# Designing a minibinder for a Methylobacterium phage tail protein

The target is a phage tail protein from Methylobacterium, possibly just one domain of it.

Target sequence: MAEFDIKGVTYRSGKMVGLTQIHVLRRAAPVIKPLFSGMATGMTPDVAGAIIEGLGELPDEKMNYILDHTLAVVEMKQDDQRWAKIKSTNGMAFMFDEIGRNGLLMLTISAYVLYDNYYPLFLEAPLLFSGGGQFQLPN

Starting binder sequence: MTEEELEEFLKKFDSAEEMLNYIRKMKAKVDKGEELSEEEQARFLAVFHALIMKHGPELSDDEFEEAIDLGYDIIMSMIKQLEEEAKQ

The two are predicted to dock like this:
């Protein structure tokens, strides 16, 4: 899991299941181009800002789909060093009001999830398939 | 195919547009109901990966979105093929 900090709070991103990554990728296509434009030596403020701006400009259906699936794999670090999911098990509620009432924070967290799920893993996927000579089903 | 073989295949493309045309060709094959061979699958994934990850800035925004949409359709077809084979 990749950790990131926003305003003194530590989050970590899990990986979306392989089919979810593909479904999210199609919807995120208009906003993920900055991940691949040579800005991607890390999740810089410029890359994050570009993705956040793009997410905010999407039609609500696409934006909500992306938010629903990216935020579902996020945990927030607690005072006792435990990790707690920011979404309920069924995905219908935010577990923390400070996130559920803050649209910019949601978009920012989502941008970090998109970066973590697409930049490192997607880059490696074709080479992993070619090593075996076979396409493998994503999880 | 080996990583070296896929890299040599990728060198045959002179532009992102040629890579996108290859993706369009694979989509047309899938639309006809043809299954992609293991070699075709590996080549498609290598071209798609290179197009998006290395040559994305060379595409217009519309072309980039097209590449993602076409690649998505081909990948979903490949998954369906593998799922049907796994039921045997």
């Amino acid at each position: 899991m990749a950790e990131f900090d926003i305003k003194g709070v530590t989050y970590r991103s899990g990986k979306m299941v392989g089919l979810t990554q593909i479904h999210v990728l199609r919807r995120a296509a208009p906003v993920i181009k900055p991940l691949f434009s040579g800005m991607a030596t890390g999740m810089t403020p410029d890359v994050a800002g570009a993705i956040i701006e793009g997410l905010g400009e999407l039609p609500d259906e696409k934006m909500n789909y992306i938010l629903d699936h990216t935020l579902a794999v996020v945990e927030m670090k607690q005072d006792d060093q435990r990790w707690a999911k920011i979404k309920s098990t069924n995905g219908m509620a935010f577990m923390f009001d400070e996130i559920g009432r803050n649209g910019l924070l949601m978009l920012t967290i989502s941008a970090y999830v998109l970066y973590d799920n697409y930049y490192p893993l997607f880059l490696e996927a074709p080479l992993l398939f070619s090593g075996g000579g076979q396409f493998q089903l994503p999880n | 195919m080996t990583e070296e073989e896929l890299e040599e295949f990728l060198k045959k493309f002179d532009s992102a547009e040629e890579m996108l045309n290859y993706i369009r060709k694979m989509k047309a094959k899938v639309d006809k109901g043809e299954e992609l061979s293991e070699e075709e699958q590996a080549r498609f994934l290598a071209v798609f990966h290179a197009l998006i990850m290395k040559h994305g800035p060379e595409l217009s925004d519309d072309e980039f979105e097209e590449a993602i949409d076409l690649g998505y359709d081909i990948i979903m077809s490949m998954i369906k093929q593998l799922e049907e084979e796994a039921k045997q």

Every structure and binding outcome here is a computed prediction, and nothing has been measured.

## Helix 3 and its neighbors on helix 4

What does M53Q do? The binder's Met53, on helix 3, rests against the target's Phe36, Phe122 and Leu123. The predicted ranking stays about level, so the starting sequence remains the working design. Gln53 gives up Phe36 but hydrogen bonds to the backbone of Leu123, while the binder's Pro57 picks up Phe36. The gains and losses may simply cancel.

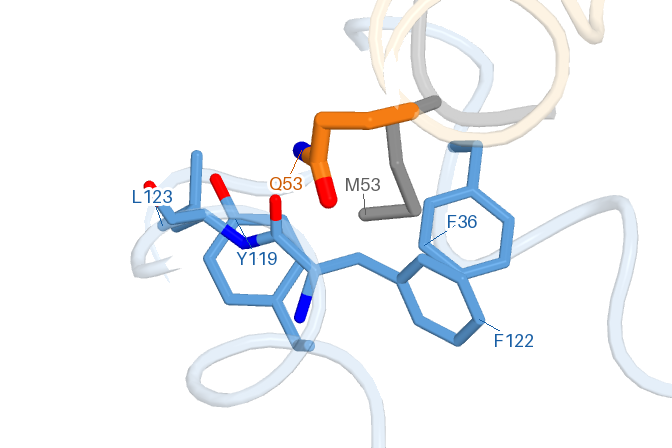
M53Q near the target's Phe36, Phe122 and Leu123, with the old side chain gray, the new one orange and target residues blue. Throughout, dashed lines are the polar contacts of just the one model drawn; the description keeps to bonds found in a majority of the models.

What happens when H49F, E65V and Y72D arrive together? His49 touches the target's Phe122, Glu65 lies against its Pro30, and Tyr72 covers its Ile22, His23 and Arg26, hydrogen bonding to His23. This step comes out far ahead in the prediction, and all three mutations enter the working design.

Phe49 extends to the target's Ala125 and Phe129, and Val65 adds its Ala29. Asp72 lets go of His23 but, along with the binder's Asp69, hydrogen bonds to the backbone of Arg26. Matching nonpolar side chains to nonpolar surface plausibly helps, though no single mutation can take the credit.

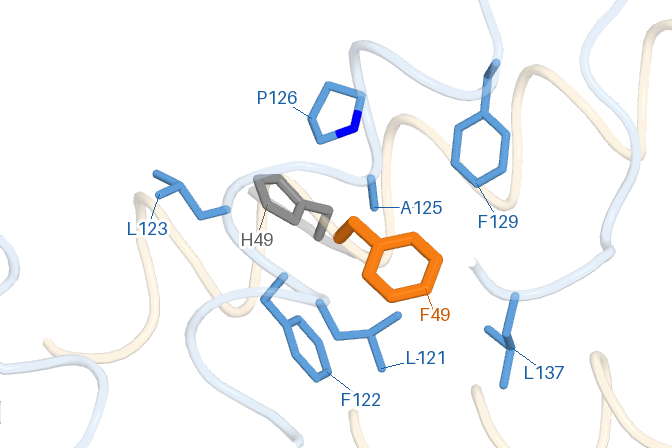
H49F beside the target's Phe122, Ala125 and Phe129.

How does the design respond to F49Y with D61K? Phe49 sits on the target's Phe122, Ala125 and Phe129, and Asp61 forms a salt bridge with its Lys33. Computed binding drops sharply, and the pair is discarded. No reliable pose emerges. Lys61 would put like charges together, and tyrosine would bring a hydroxyl to an oily patch, so either could be responsible.

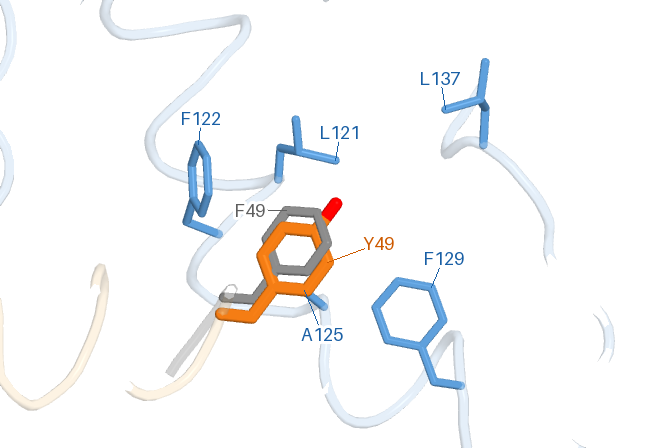
F49Y among the target's Leu121, Phe122, Ala125 and Phe129.

What about F49L alone? Leucine replaces the ring lying on the target's Phe122, Ala125 and Phe129. The variant ranks far lower, so Phe49 stays. The model cannot place this binder with confidence, leaving the cause unclear, but hydrophobicity alone does not seem to guarantee a fit here.

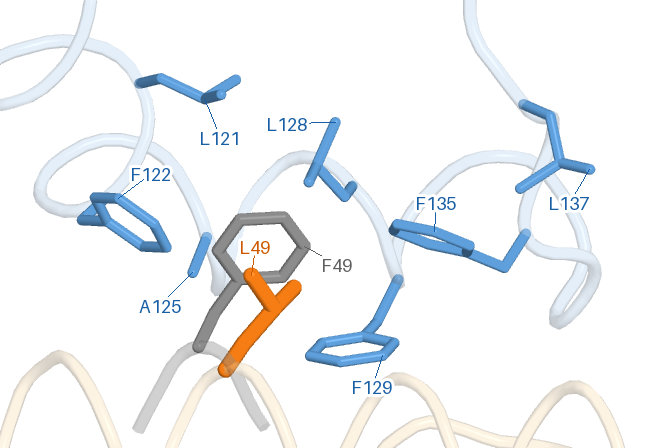
F49L with the target's Phe122, Ala125, Leu128 and Phe129.

## Helix 4 along the target's Arg26 helix

Where do D72Y and D73E lead? Asp72 touches the target's Ile22 and Arg26, bonding to the arginine's backbone, while Asp73 pairs with its charge. The prediction hardly moves, and the working design is unchanged. Tyr72 recovers the hydrogen bond to the target's His23 and Glu73 keeps the salt bridge, but the binder's Asp69 and Met76 each lose a contact. This hints that the earlier gain owes more to binder positions 49 and 65 than to 72.

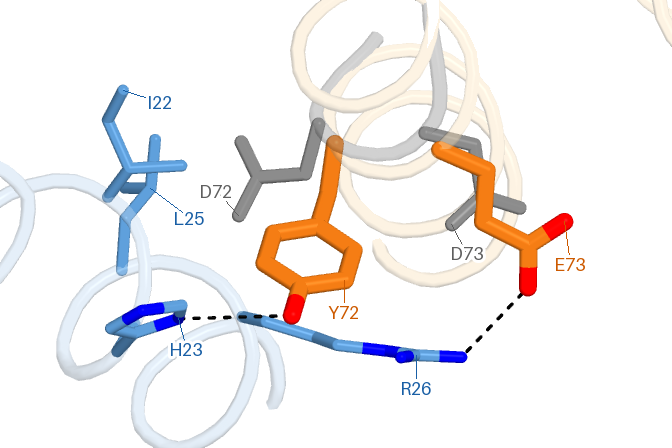
D72Y and D73E facing the target's Ile22, His23 and Arg26.

What does I68M change? The binder's Ile68 nestles against the target's Leu25 and Ala29. This mutation is expected to hurt a great deal and is dropped. There is no dependable pose to inspect, but the site may prefer a compact, branched side chain to a long, flexible one.

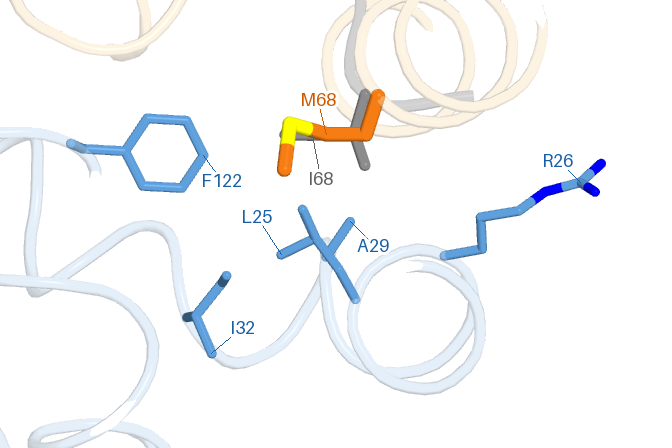
I68M near the target's Leu25, Ala29 and Ile32.

How do D69E and S77A fare? Asp69 holds the target's Arg26 through a salt bridge and a backbone hydrogen bond, whereas Ser77 has no lasting contact with the target. Computed binding goes up, and both join the working design.

The contacts do not explain this: Glu69 only grazes Arg26, Ala77 stays clear of the target, and the binder's Asp72 loses its backbone hydrogen bond. Glutamate and alanine both favor helices more than the residues they replace, so a steadier helix 4 is one possibility.

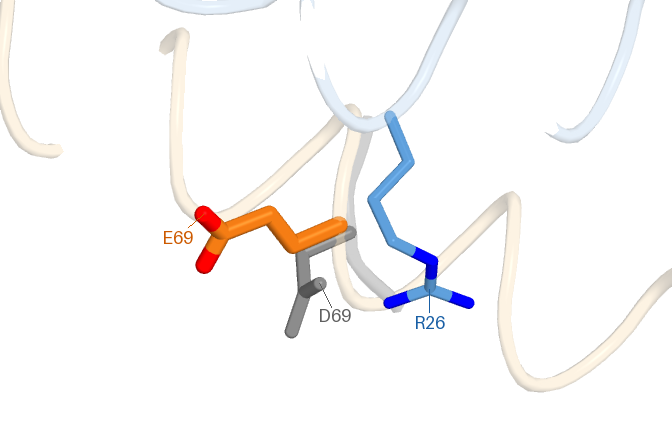
D69E next to the target's Arg26.

## The aromatic patch and its edges

What follows from E3Y, E38L and F64M? Glu3 touches the target's Ser130, Glu38 brushes its Gln134, and Phe64 lies across its Ile32, Lys33 and Phe36. The trio falls far behind in the prediction and is set aside. Its pose is uncertain. Losing the well-packed ring of Phe64 is a reasonable suspect, although this step does not isolate it.

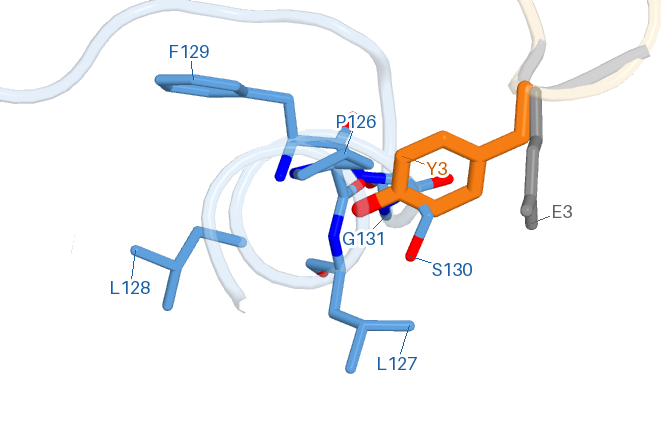
E3Y, laid onto the earlier design's pose, near the target's Phe129 and Ser130.

What difference does I52V make? The binder's Ile52 meets two target rings, Phe36 and Phe122. The valine version is expected to be a weaker binder, so isoleucine stays. Val52 still reaches both rings, but the binder's Pro57 loses Phe36. Removing one carbon probably loosens this cluster.

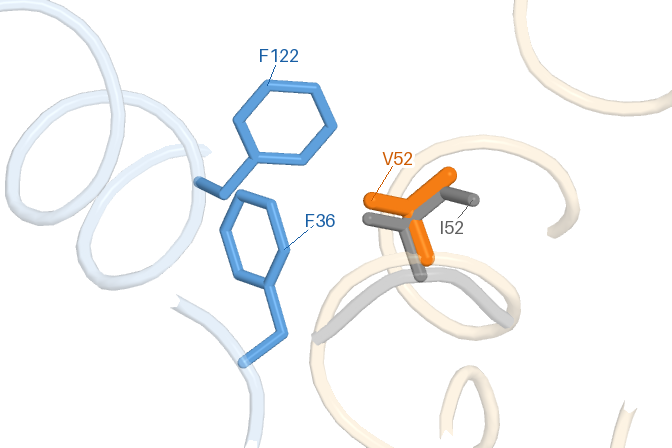
I52V beside the target's Phe36 and Phe122.

What if F49L comes with M1E and E3K? Met1 skims the target's Gly132, Glu3 touches its Ser130, and Phe49 covers its Phe122, Ala125 and Phe129. The combination ranks much lower and is not kept.

Leu49 retains Phe122 and Ala125 but misses Phe129. Glu1 makes no lasting contact, Lys3 just brushes Phe129, and the binder's Met53, Pro57 and Met78 each lose a partner. Since F49L alone also ranks far lower, it may be enough to account for this result.

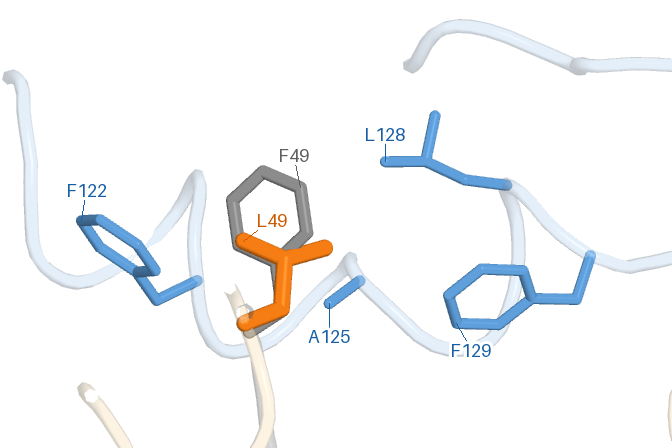
F49L near the target's Phe122, Ala125 and Phe129.

How does F49W do alongside I68L? These mutations replace the ring on the target's Phe122, Ala125 and Phe129 and the isoleucine on its Leu25 and Ala29. Predicted binding falls steeply, and neither is adopted. No convincing complex is modelled. Tryptophan may be too bulky, or leucine may branch in the wrong place.

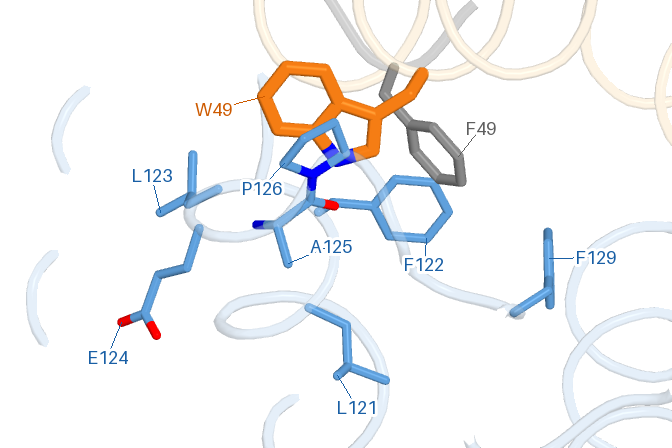
F49W among the target's Leu121, Phe122, Ala125 and Phe129.

What comes of F49E, I52L and D72E? Phe49 and Ile52 share the target's Phe122, with Ile52 also on its Phe36. Asp72 touches the target's Ile22 and now forms a salt bridge with its Arg26. This step is expected to hurt badly, so the working design stands.

Glu49 makes only glancing contacts, and the binder's Phe48 loses Phe122. Leu52 keeps both rings, while Glu72 keeps the salt bridge and adds the target's Leu25. A charge on the hydrophobic patch at binder position 49 seems the likeliest cause.

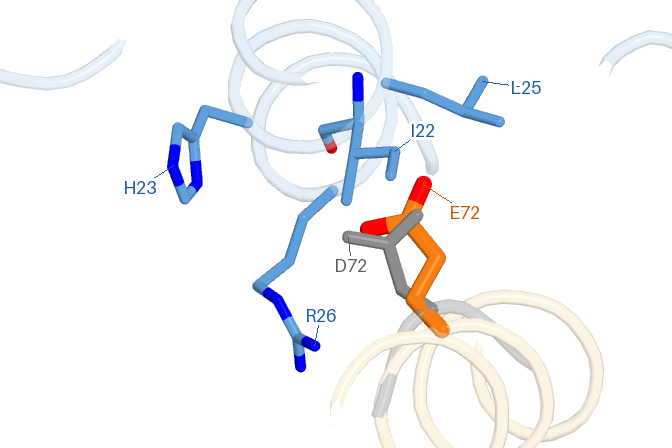
D72E beside the target's Ile22, Leu25 and Arg26.

## Binder loops and the length of helix 4

Does E35N matter? Glu35 sits in a binder loop with no consistent target contact. The ranking is essentially unchanged, and the mutation is left out. Asn35 also stays away from the target, which probably explains the indifference.

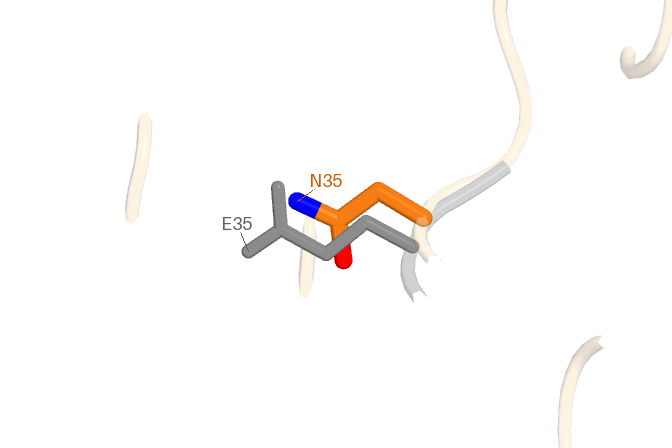
E35N, with no target residue close enough to be drawn.

What is the effect of V65F, L82N and E83W? Val65 sits on the target's Ala29 and Pro30, Leu82 lies against its Phe135 and Leu137, and Glu83 grazes that same leucine. The variant is expected to be a far weaker binder and is dropped. Its placement is unreliable. A phenyl ring may crowd the spot that valine fills, though the other two mutations could contribute.

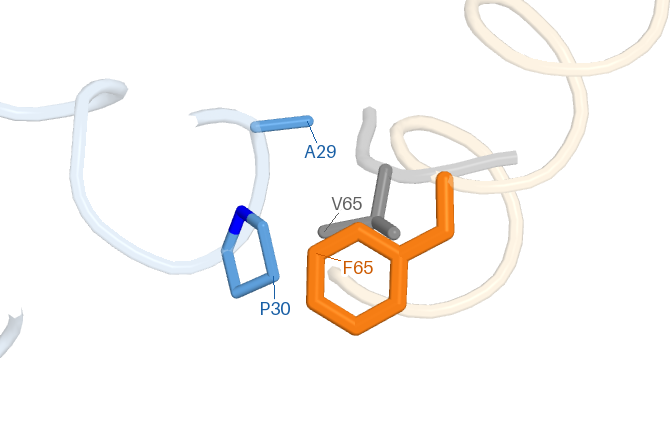
V65F against the target's Ala29 and Pro30.

What does L59E bring? Leu59, in the loop between binder helices 3 and 4, hydrogen bonds through its backbone to the target's Lys33. Computed binding goes down by a wide margin, and leucine is retained. The prediction gives no trustworthy pose. Glutamate could make the same backbone bond, so the leucine side chain may be needed to hold the loop in shape.

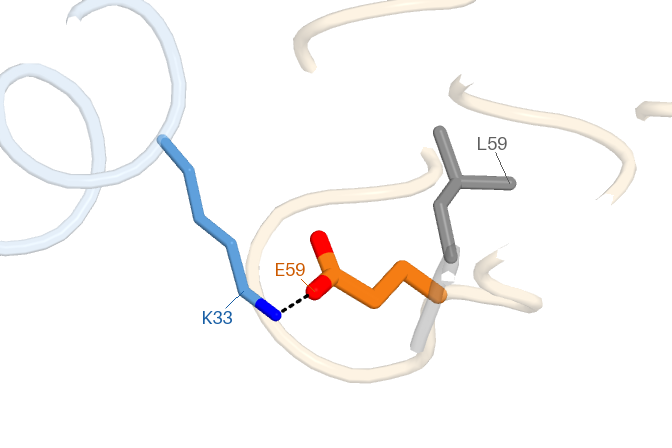
L59E near the target's Lys33.

## The hydrophobic face of helices 3 and 4

How do M53I, F64N and I79F work out? Met53 now touches the target's Phe36, Tyr119, Phe122 and Leu123. Phe64 covers its Ile32, Lys33 and Phe36, and Ile79 meets its Leu19, Phe135, Leu137 and Pro138. The set ranks far lower and is discarded. Without a credible pose the cause stays open, but a small polar asparagine seems a poor substitute for the ring of Phe64.

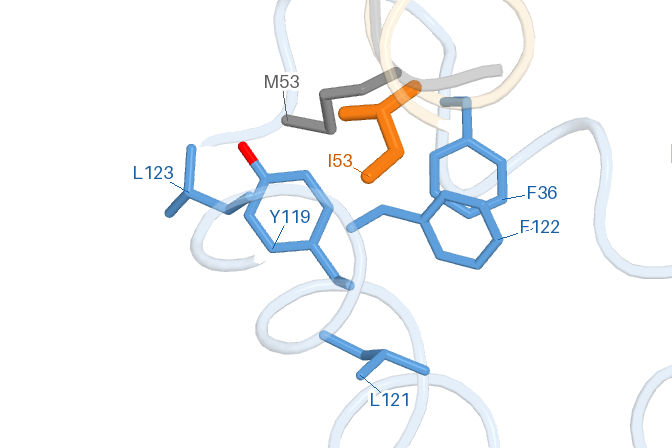
M53I, laid onto the earlier design's pose, near the target's Phe36, Tyr119, Phe122 and Leu123.

What happens with F49V and L82S? Phe49 rests on the target's Phe122, Ala125 and Phe129, and Leu82 on its Phe135 and Leu137. The prediction comes out about even, and the working design keeps both existing residues.

Val49 only skims Phe122 and Ala125, Ser82 just reaches the target's Gly132, and the binder's Glu3 and Pro57 lose contacts too. These thinner contacts do not explain the tie. Unless Ser82 is compensating, binder position 49 can do without a ring, even though leucine ranks poorly there.

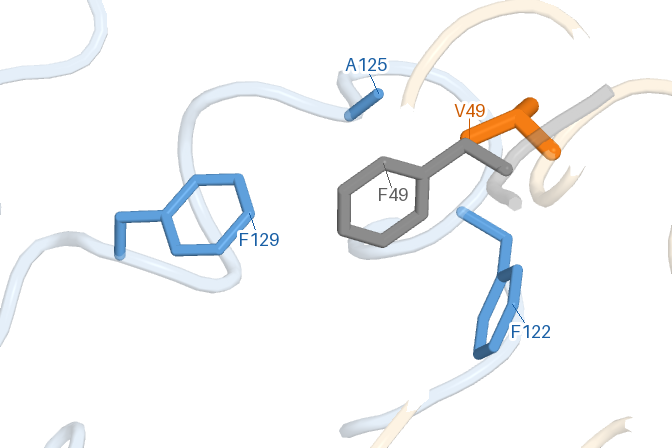
F49V with the target's Phe122, Ala125 and Phe129.

Where do F48L and I52M leave the design? Phe48 and Ile52 both press on the target's Phe122, and Ile52 also meets its Phe36. The pair lands far behind in the prediction and is not carried forward. No clear pose results. Both replacements are hydrophobic, so altered shape is the likelier explanation, at either position or both.

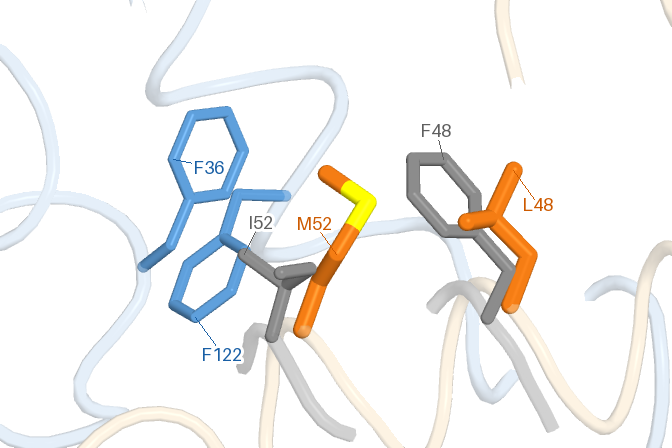
I52M and F48L beside the target's Phe36 and Phe122.

What does M53G do? It removes the side chain touching the target's Phe36, Tyr119, Phe122 and Leu123. The variant ranks higher and becomes the working design.

Gly53 has only faint contact with Phe36 and Phe122. Elsewhere, the binder's Phe49 gains the target's Leu121, Asp72 regains its hydrogen bond to the Arg26 backbone, and Glu3 leaves the target's Ser130. The extra room may let the helices settle differently. With glutamine also tolerated, methionine's packing appears dispensable.

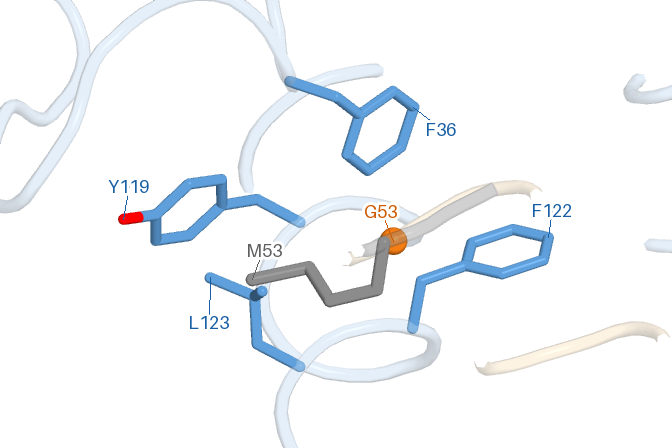
M53G near the target's Phe36, Tyr119, Phe122 and Leu123.

## The whole interface

The best design carries H49F, M53G, E65V, D69E, Y72D and S77A. It ranks far above the start, with a confidently predicted interface.

Final binder sequence: MTEEELEEFLKKFDSAEEMLNYIRKMKAKVDKGEELSEEEQARFLAVFFALIGKHGPELSDDEFVEAIELGDDIIMAMIKQLEEEAKQ

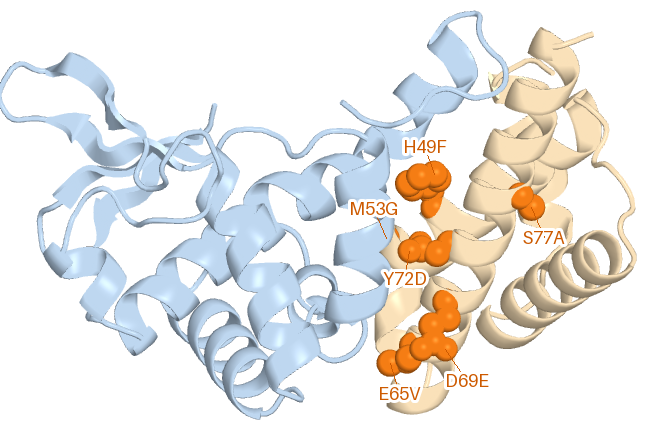
The whole final complex, with the target pale blue, the binder pale orange and side chains that differ from the start as orange spheres.

The predictions favor a closely fitted hydrophobic face. On binder helix 3, Phe48, Phe49 and Ile52 gather around the target's Phe122, while Leu45 and Ala46 meet its Phe129. Phenylalanine is the best-supported choice at binder position 49, although valine ties in one pairing. Isoleucine outranks valine at 52, and glycine outranks methionine at 53.

On helix 4, they favor the ring of Phe64 against the target's Ile32, Lys33 and Phe36, with compact Val65 and Ile68 around its Ala29. The binder's nonpolar Ile75, Met76 and Ile79 extend this face toward the target's Ile22 and Phe135. Acidic Asp61 and Asp73 pair with the target's Lys33 and Arg26, while binder positions 72 and 73 allow some variation.

The clearest mutations to avoid, each predicted to hurt on its own, are F49L, I52V, L59E and I68M. Tyrosine, tryptophan or glutamate at binder position 49, lysine at 61, replacements for Phe48 or Phe64, and a bulky ring at 65 also look unfavorable, though that evidence comes only from combined mutations.